# Mutating a nanobody against a bacterial DUF465 protein

A histidine on one of the target's helices lies amid the site studied here, with nonpolar side chains and charges of both signs around it. The target is a bacterial DUF465 domain-containing protein, and the binder is a nanobody. All structures and binding outcomes come from computer models of the interface, and none is measured.

Target sequence: MMRPEYDRLLTPGFRASVDQHTDPELLEEELHTLRQSLRSSQSGFDRQVLVTKMQYIHDRLAQLAADAGEEEA

Starting nanobody: QVQLVESGGGSVQAGGSLRLSCAASGSISSIKTMGWFRQAPGKEREGVAALLTGSGSTYYANSVKGRFTVSLDNAKNTVYLQMNSLKPEDTALYYCAATELNIYIGIKPSWFWYWGQGTQVTVSA

Folding the sequences together gives this model.
């Protein structure tokens, strides 16, 4: 695992659902939803989980952008 | 809570230089990316430059590459934007922004959570 918090804070189901996404627009919609949840969160742990989910999704977006560049080349 | 305070804006002739500063204070230990955005009248706010606080890695919008440099003074928790070879098209309200995410691609406003009030940069022909 590249980030230990992914195992600690994210369920396997959540990770699998993100890993299966290939459409960046859908991932960005999920980031928007999580950001709204973050604005309403007051718990430090809940906040940490939300931020970790958002980072996982952003990492997936970065991977998809790199893969798209390789396919076009 | 994170506070961002920009300074260094002003008016300059084309070809000139300015350096913007953004001092961060408050609960800053969680900040992973700091960046600069700008908004010209009638246009959407756009990303200009970003810096990852952990690695020091930087990246830029294509329109400013080679002219602008973002840097971090860790001791002062201050990020700078050095703007060289300024053009009238660089005229805008410049914002400092920060987020708790490591941002590796793109500089979208929706990915940044904390914002300064902005500092005006005006470049005359």
């Amino acid at each position: 695992m590249m980030r230990p918090e992914y195992d600690r804070l994210l369920t396997p189901g959540f990770r699998a659902s993100v890993d299966q996404h290939t459409d960046p627009e859908l991932l960005e919609e999920e980031l928007h939803t999580l950001r709204q949840s973050l604005r309403s969160s007051q718990s430090g742990f809940d906040r940490q989980v939300l931020v970790t989910k958002m980072q996982y999704i952003h990492d997936r977006l970065a991977q998809l952008a790199a893969d798209a560049g390789e396919e076009e080349a | 809570q994170v506070q961002l305070v920009e300074s260094g804006g002003g008016s300059v002739q084309a070809g000139g230089s300015l350096r913007l500063s953004c001092a961060a204070s408050g609960s800053i230990s969680s900040i992973k990316t700091m960046g600069w955005f700008r908004q010209a009248p009638g246009k959407e706010r756009e990303g200009v430059a970003a810096l990852l606080t952990g690695s020091g890695s930087t990246y830029y919008a294509n329109s400013v590459k080679g002219r602008f440099t973002v840097s971090l003074d860790n001791a002062k928790n201050t990020v700078y934007l050095q703007m060289n070879s300024l053009k009238p098209e660089d005229t805008a309200l410049y914002y400092c922004a920060a987020t708790e995410l490591n941002i590796y691609i793109g500089i979208k406003p929706s990915w940044f959570w904390y914002w300064g009030q902005g500092t005006q940069v005006t470049v005359s022909a």

Residues are numbered sequentially along each chain, not by an antibody scheme. The nanobody begins by gripping the target through its CDR3 loop. Each candidate adds one mutation to the parent, meaning the best design so far.

## 1. Y104H

Y104H would impair predicted recognition of the target. Is that true? It is, and severely.

The binder's Tyr104, in CDR3, hydrogen-bonds to the target's Arg3 and, through its backbone, to the target's His58. With histidine here, the model finds no reliable binding arrangement. The shorter side chain may fail to reach Arg3. Tyr104 stays.

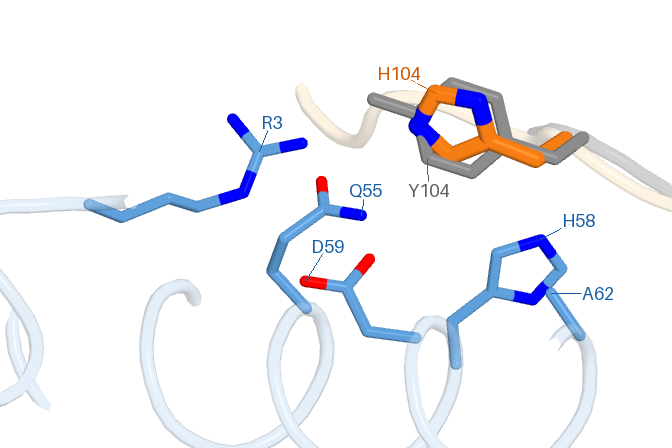
Y104H overlaid on the parent's pose near target Arg3, Gln55 and His58, with the old side chain gray, the new one orange and target residues blue. Dashes in these pictures mark polar contacts in a single prediction; only those that persist from model to model count as bonds in the text.

## 2. I103P

True or false: would I103P boost predicted affinity? False; it falls steeply.

Ile103 in the binder's CDR3 rests against the target's His58, whereas the proline candidate cannot be placed with confidence. Proline offers less nonpolar reach and restricts the backbone, and either could unsettle the loop. The mutation is dropped.

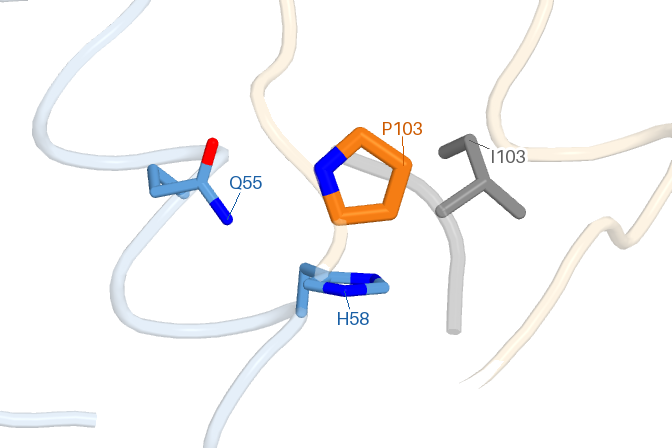
I103P with target Gln55 and His58.

## 3. I105W

What change in binding is predicted for I105W? Negligible.

The binder's Ile105, also in CDR3, covers the target's Ala62 and Ala65. Tryptophan keeps that cover and extends to the target's Glu72. Elsewhere, binder Asn62 gains a hydrogen bond to target Glu71, while binder Tyr114 loses one to target Arg47. The small alanines apparently leave room for bulk without rewarding it, and the parent stands.

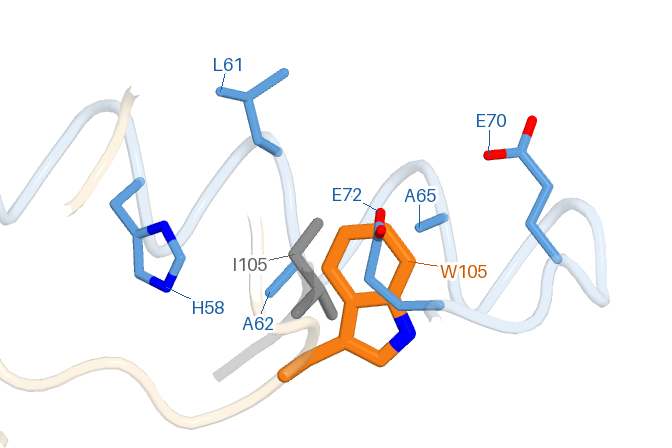
I105W with target Ala62, Ala65 and Glu72.

## 4. I103Q

Does I103Q sacrifice predicted binding strength? Yes, a great deal of it.

Replacing the binder's isoleucine with a polar amide beside the target's His58 leaves no dependable model of the complex. Glutamine lacks proline's backbone restriction yet also fares badly, which suggests that isoleucine's branched, nonpolar contact with the histidine matters. Ile103 remains.

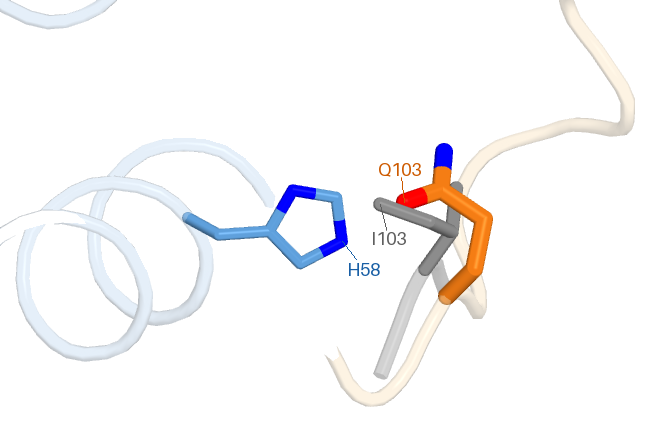
I103Q with target His58.

## 5. W113A

Is W113A predicted to harm or help the complex? It is very harmful.

Trp113 in the binder's CDR3 spreads across the target's Arg35, Leu38, Val51 and Met54, a largely nonpolar helical patch. Alanine's methyl group can cover little of that surface, which probably explains why the candidate has no convincing fit. Tryptophan is kept.

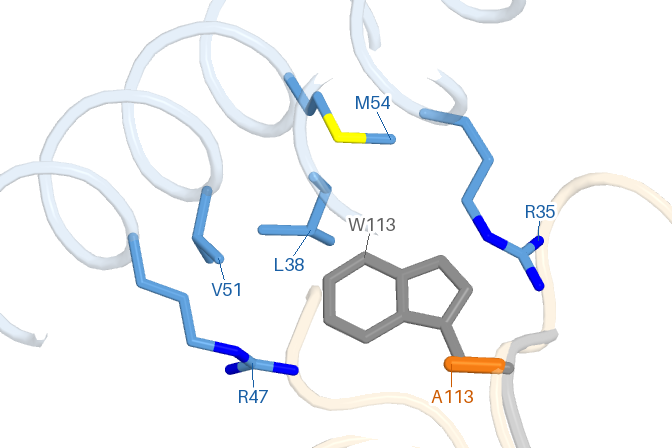
W113A overlaid on the parent's pose near target Arg35, Leu38, Val51 and Met54.

## 6. Y59R

Y59R would weaken recognition in the model. Does that hold? No; predicted recognition improves.

The binder's Tyr59, in CDR2, has no consistent contact with the target. Arginine just grazes Glu72 in the target's acidic tail, while the bond from binder Tyr114 to target Arg47 disappears. So faint a contact hardly explains the gain, though attraction between opposite charges may contribute. This candidate becomes the parent.

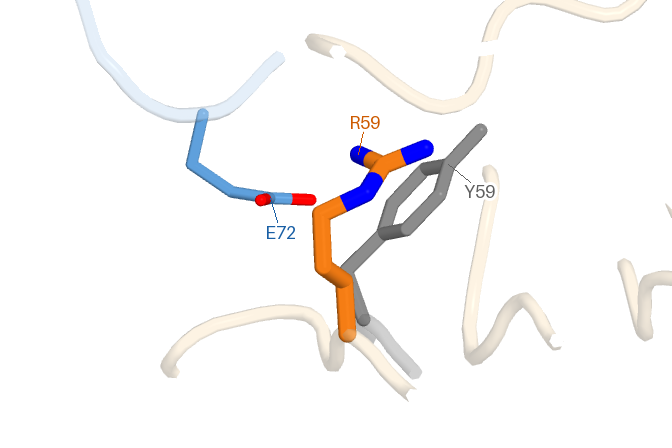
Y59R with target Glu72.

## 7. L101N

L101N would raise computed affinity: true or false? False; it drops sharply.

Leu101 in the binder's CDR3 nestles against the target's Met54 and Gln55. With asparagine, the nanobody's position becomes uncertain. A short polar group is probably a poor substitute for leucine against methionine, and the mutation is set aside.

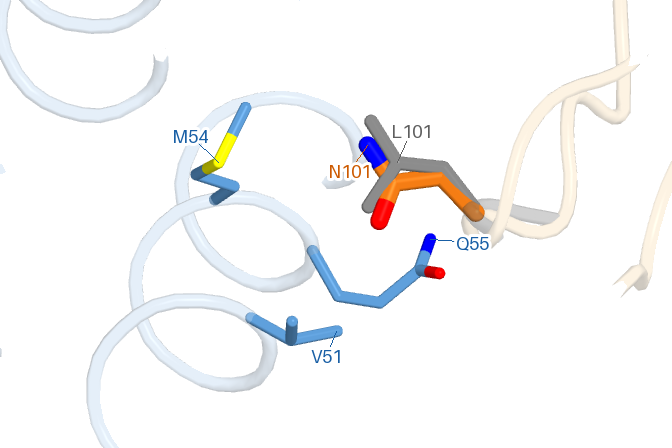
L101N overlaid on the parent's pose near target Val51, Met54 and Gln55.

## 8. K108R

Which word describes the predicted binding consequence of K108R? Neutral.

The binder's Lys108, in CDR3, forms a salt bridge with the target's Glu28, and arginine does the same. Either positive side chain seems adequate, so the parent keeps lysine.

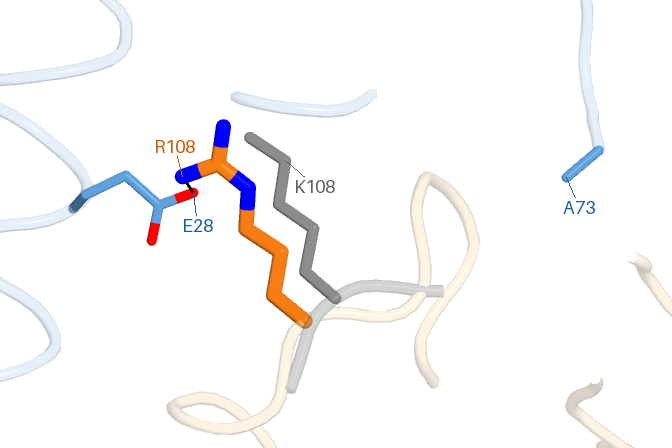
K108R with target Glu28 and Ala73.

## 9. N102L

Does N102L cost any modelled binding strength? Yes, it plainly does.

Asn102 in the binder's CDR3 hydrogen-bonds through its backbone to the target's Gln55. Leucine preserves that bond, so the contacts do not account for the decline. A nonpolar side chain may be ill suited to the neighborhood of the target's Gln55 and Arg3. Leucine is not adopted.

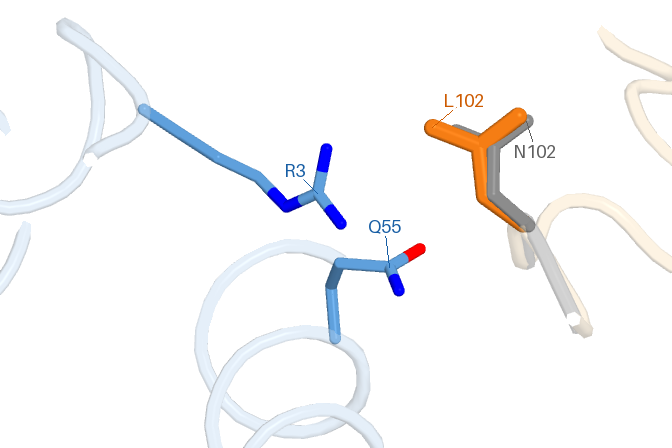
N102L with target Arg3 and Gln55.

## 10. L101Y

Is L101Y harmful or helpful to the modelled complex? Harmful, by a wide margin.

Tyrosine replaces the binder leucine lying against the target's Met54 and Gln55, and no trustworthy arrangement emerges. Since both asparagine and tyrosine do badly, this spot may need a nonpolar side chain of moderate size. Leu101 stays.

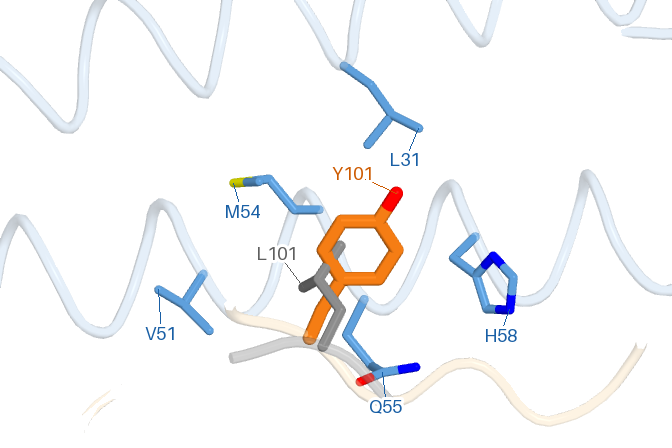
L101Y with target Val51, Met54, Gln55 and His58.

## 11. W111Y

W111Y would impair computed recognition of the target. Is that so? It is not; recognition is predicted to improve.

In the parent, Trp111 of the binder's CDR3 leans on the target's Glu28 and His58. Tyrosine keeps these contacts, reaches the target's Leu31 and hydrogen-bonds to Glu28. Binder Ile105 also gains a backbone hydrogen bond to His58, and binder Tyr114 recovers its bond to target Arg47. A smaller ring tipped with a hydroxyl seems to suit this mix of acidic and nonpolar surface. W111Y joins Y59R in the new parent.

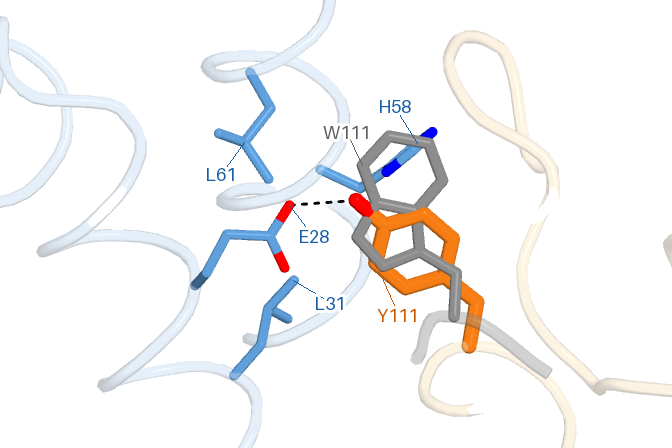
W111Y with target Glu28, Leu31 and His58.

## 12. I105Q

True or false: is I105Q expected to increase affinity? False; a large decrease is predicted.

The binder's Ile105 now touches the target's Leu61, Ala62, Ala65 and Glu72, besides its backbone bond to His58. The glutamine candidate has no reliable placement. Because tryptophan was tolerated in an earlier parent, nonpolar character probably matters more here than exact size. Isoleucine is retained.

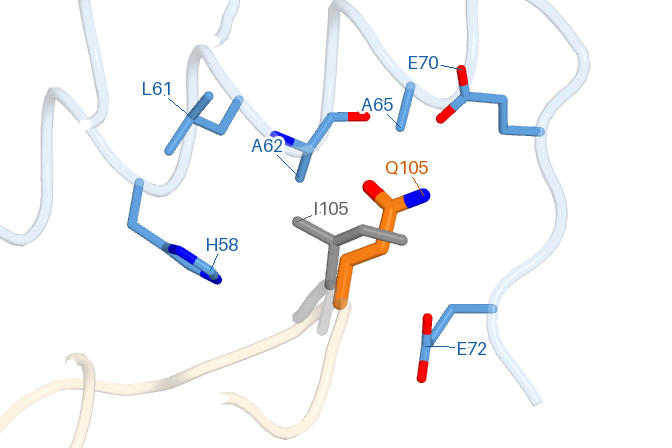
I105Q overlaid on the parent's pose near target Leu61, Ala62, Ala65 and Glu72.

## 13. W113Q

What verdict sums up the predicted binding effect of W113Q? Collapse.

Glutamine is longer than the alanine tried at this binder position, but it too leaves the complex poorly defined. Neither supplies a broad ring to cover the target's Arg35, Leu38, Val51 and Met54, the likely reason for both losses. Trp113 stays.

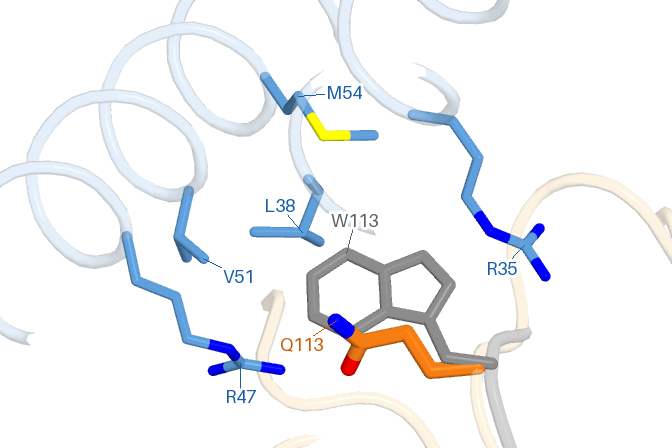
W113Q overlaid on the parent's pose near target Arg35, Leu38, Val51 and Met54.

## 14. L101Y

Does L101Y, made in the current parent, give up predicted binding strength? Yes, the loss is again large.

This time the model does place the binder's tyrosine, which keeps leucine's contacts with the target's Met54 and Gln55 and adds His58. Those contacts do not explain the loss, though the larger ring may crowd the interface. Touching more of the target is no guarantee of a better design, and leucine remains.

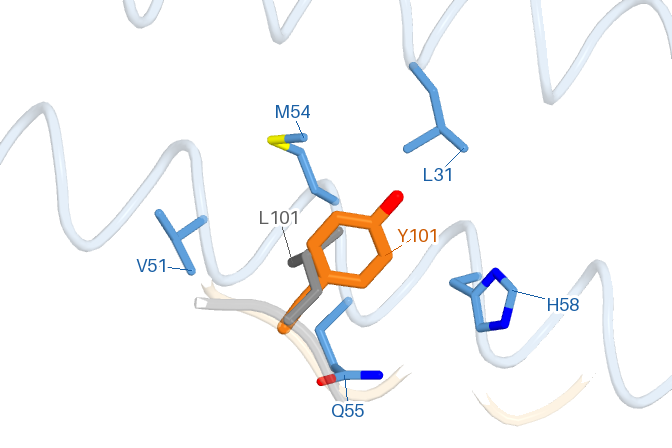
L101Y in the current parent, with target Met54, Gln55 and His58.

## 15. N102D

Is N102D expected to hurt or help the complex? It helps.

Aspartate keeps the backbone bond from the binder's Asn102 to the target's Gln55 and adds a salt bridge to the target's Arg3. Lys32 in the binder's CDR1 also comes close to Arg3, a potentially repulsive pairing that the salt bridge appears to outweigh. Together with leucine's decline, this suggests that the position favors a polar, preferably acidic, side chain. N102D is carried forward.

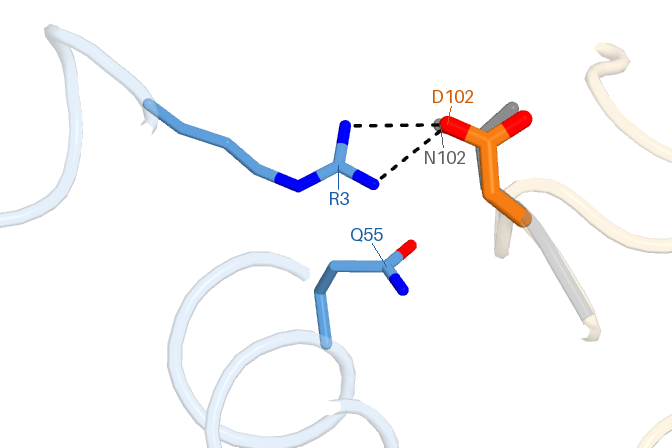
N102D with target Arg3 and Gln55.

## 16. Y111T

Y111T would reduce predicted recognition. Is that true? Yes, recognition clearly declines.

The binder's Tyr111 hydrogen-bonds to the target's Glu28 and lies against Leu31 and His58, whereas threonine only brushes Leu31. Binder Arg59 also loses its close contact with target Glu72. Threonine has a hydroxyl but presumably lacks the reach and surface of a ring. The parent is unchanged.

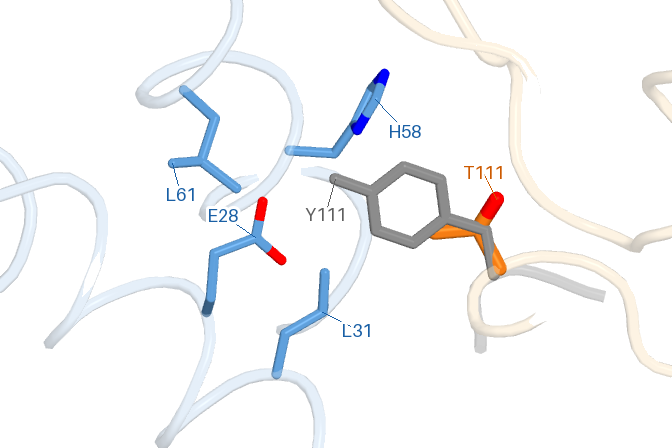
Y111T with target Glu28, Leu31 and His58.

## The resulting design

The best design combines Y59R, W111Y and N102D. It is predicted to bind far better than the starting nanobody, with a confidently modelled interface in which binder Arg59 forms a salt bridge with target Glu72.

Final nanobody: QVQLVESGGGSVQAGGSLRLSCAASGSISSIKTMGWFRQAPGKEREGVAALLTGSGSTRYANSVKGRFTVSLDNAKNTVYLQMNSLKPEDTALYYCAATELDIYIGIKPSYFWYWGQGTQVTVSA

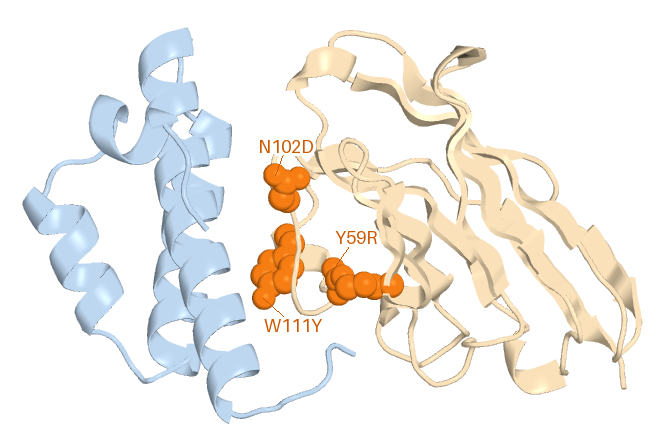
The final complex, with the target pale blue, the binder pale orange and the side chains that differ from the start as orange spheres.

## What this target wants from a binder

The predictions favor a CDR3 that covers the target's helices with nonpolar side chains: Leu101 against Met54, Ile103 against His58, isoleucine or tryptophan at 105 over Ala62 and Ala65, and Trp113 across Arg35, Leu38 and Met54.

Around this core, they favor matched polar partners. The binder's Asp102 and Tyr104 engage the target's Arg3, its Tyr111 and a lysine or arginine at 108 meet Glu28, and its Arg59 faces Glu72. Binder Glu100 and Tyr114 pair with target Arg47, although neither is tested by mutation.

In the binder, the predictions argue against polar amides at 101, 103, 105 and 113, proline at 103, tyrosine at 101 and leucine at 102. They also disfavor trading Tyr104 for histidine, or the rings at 111 and 113 for small side chains.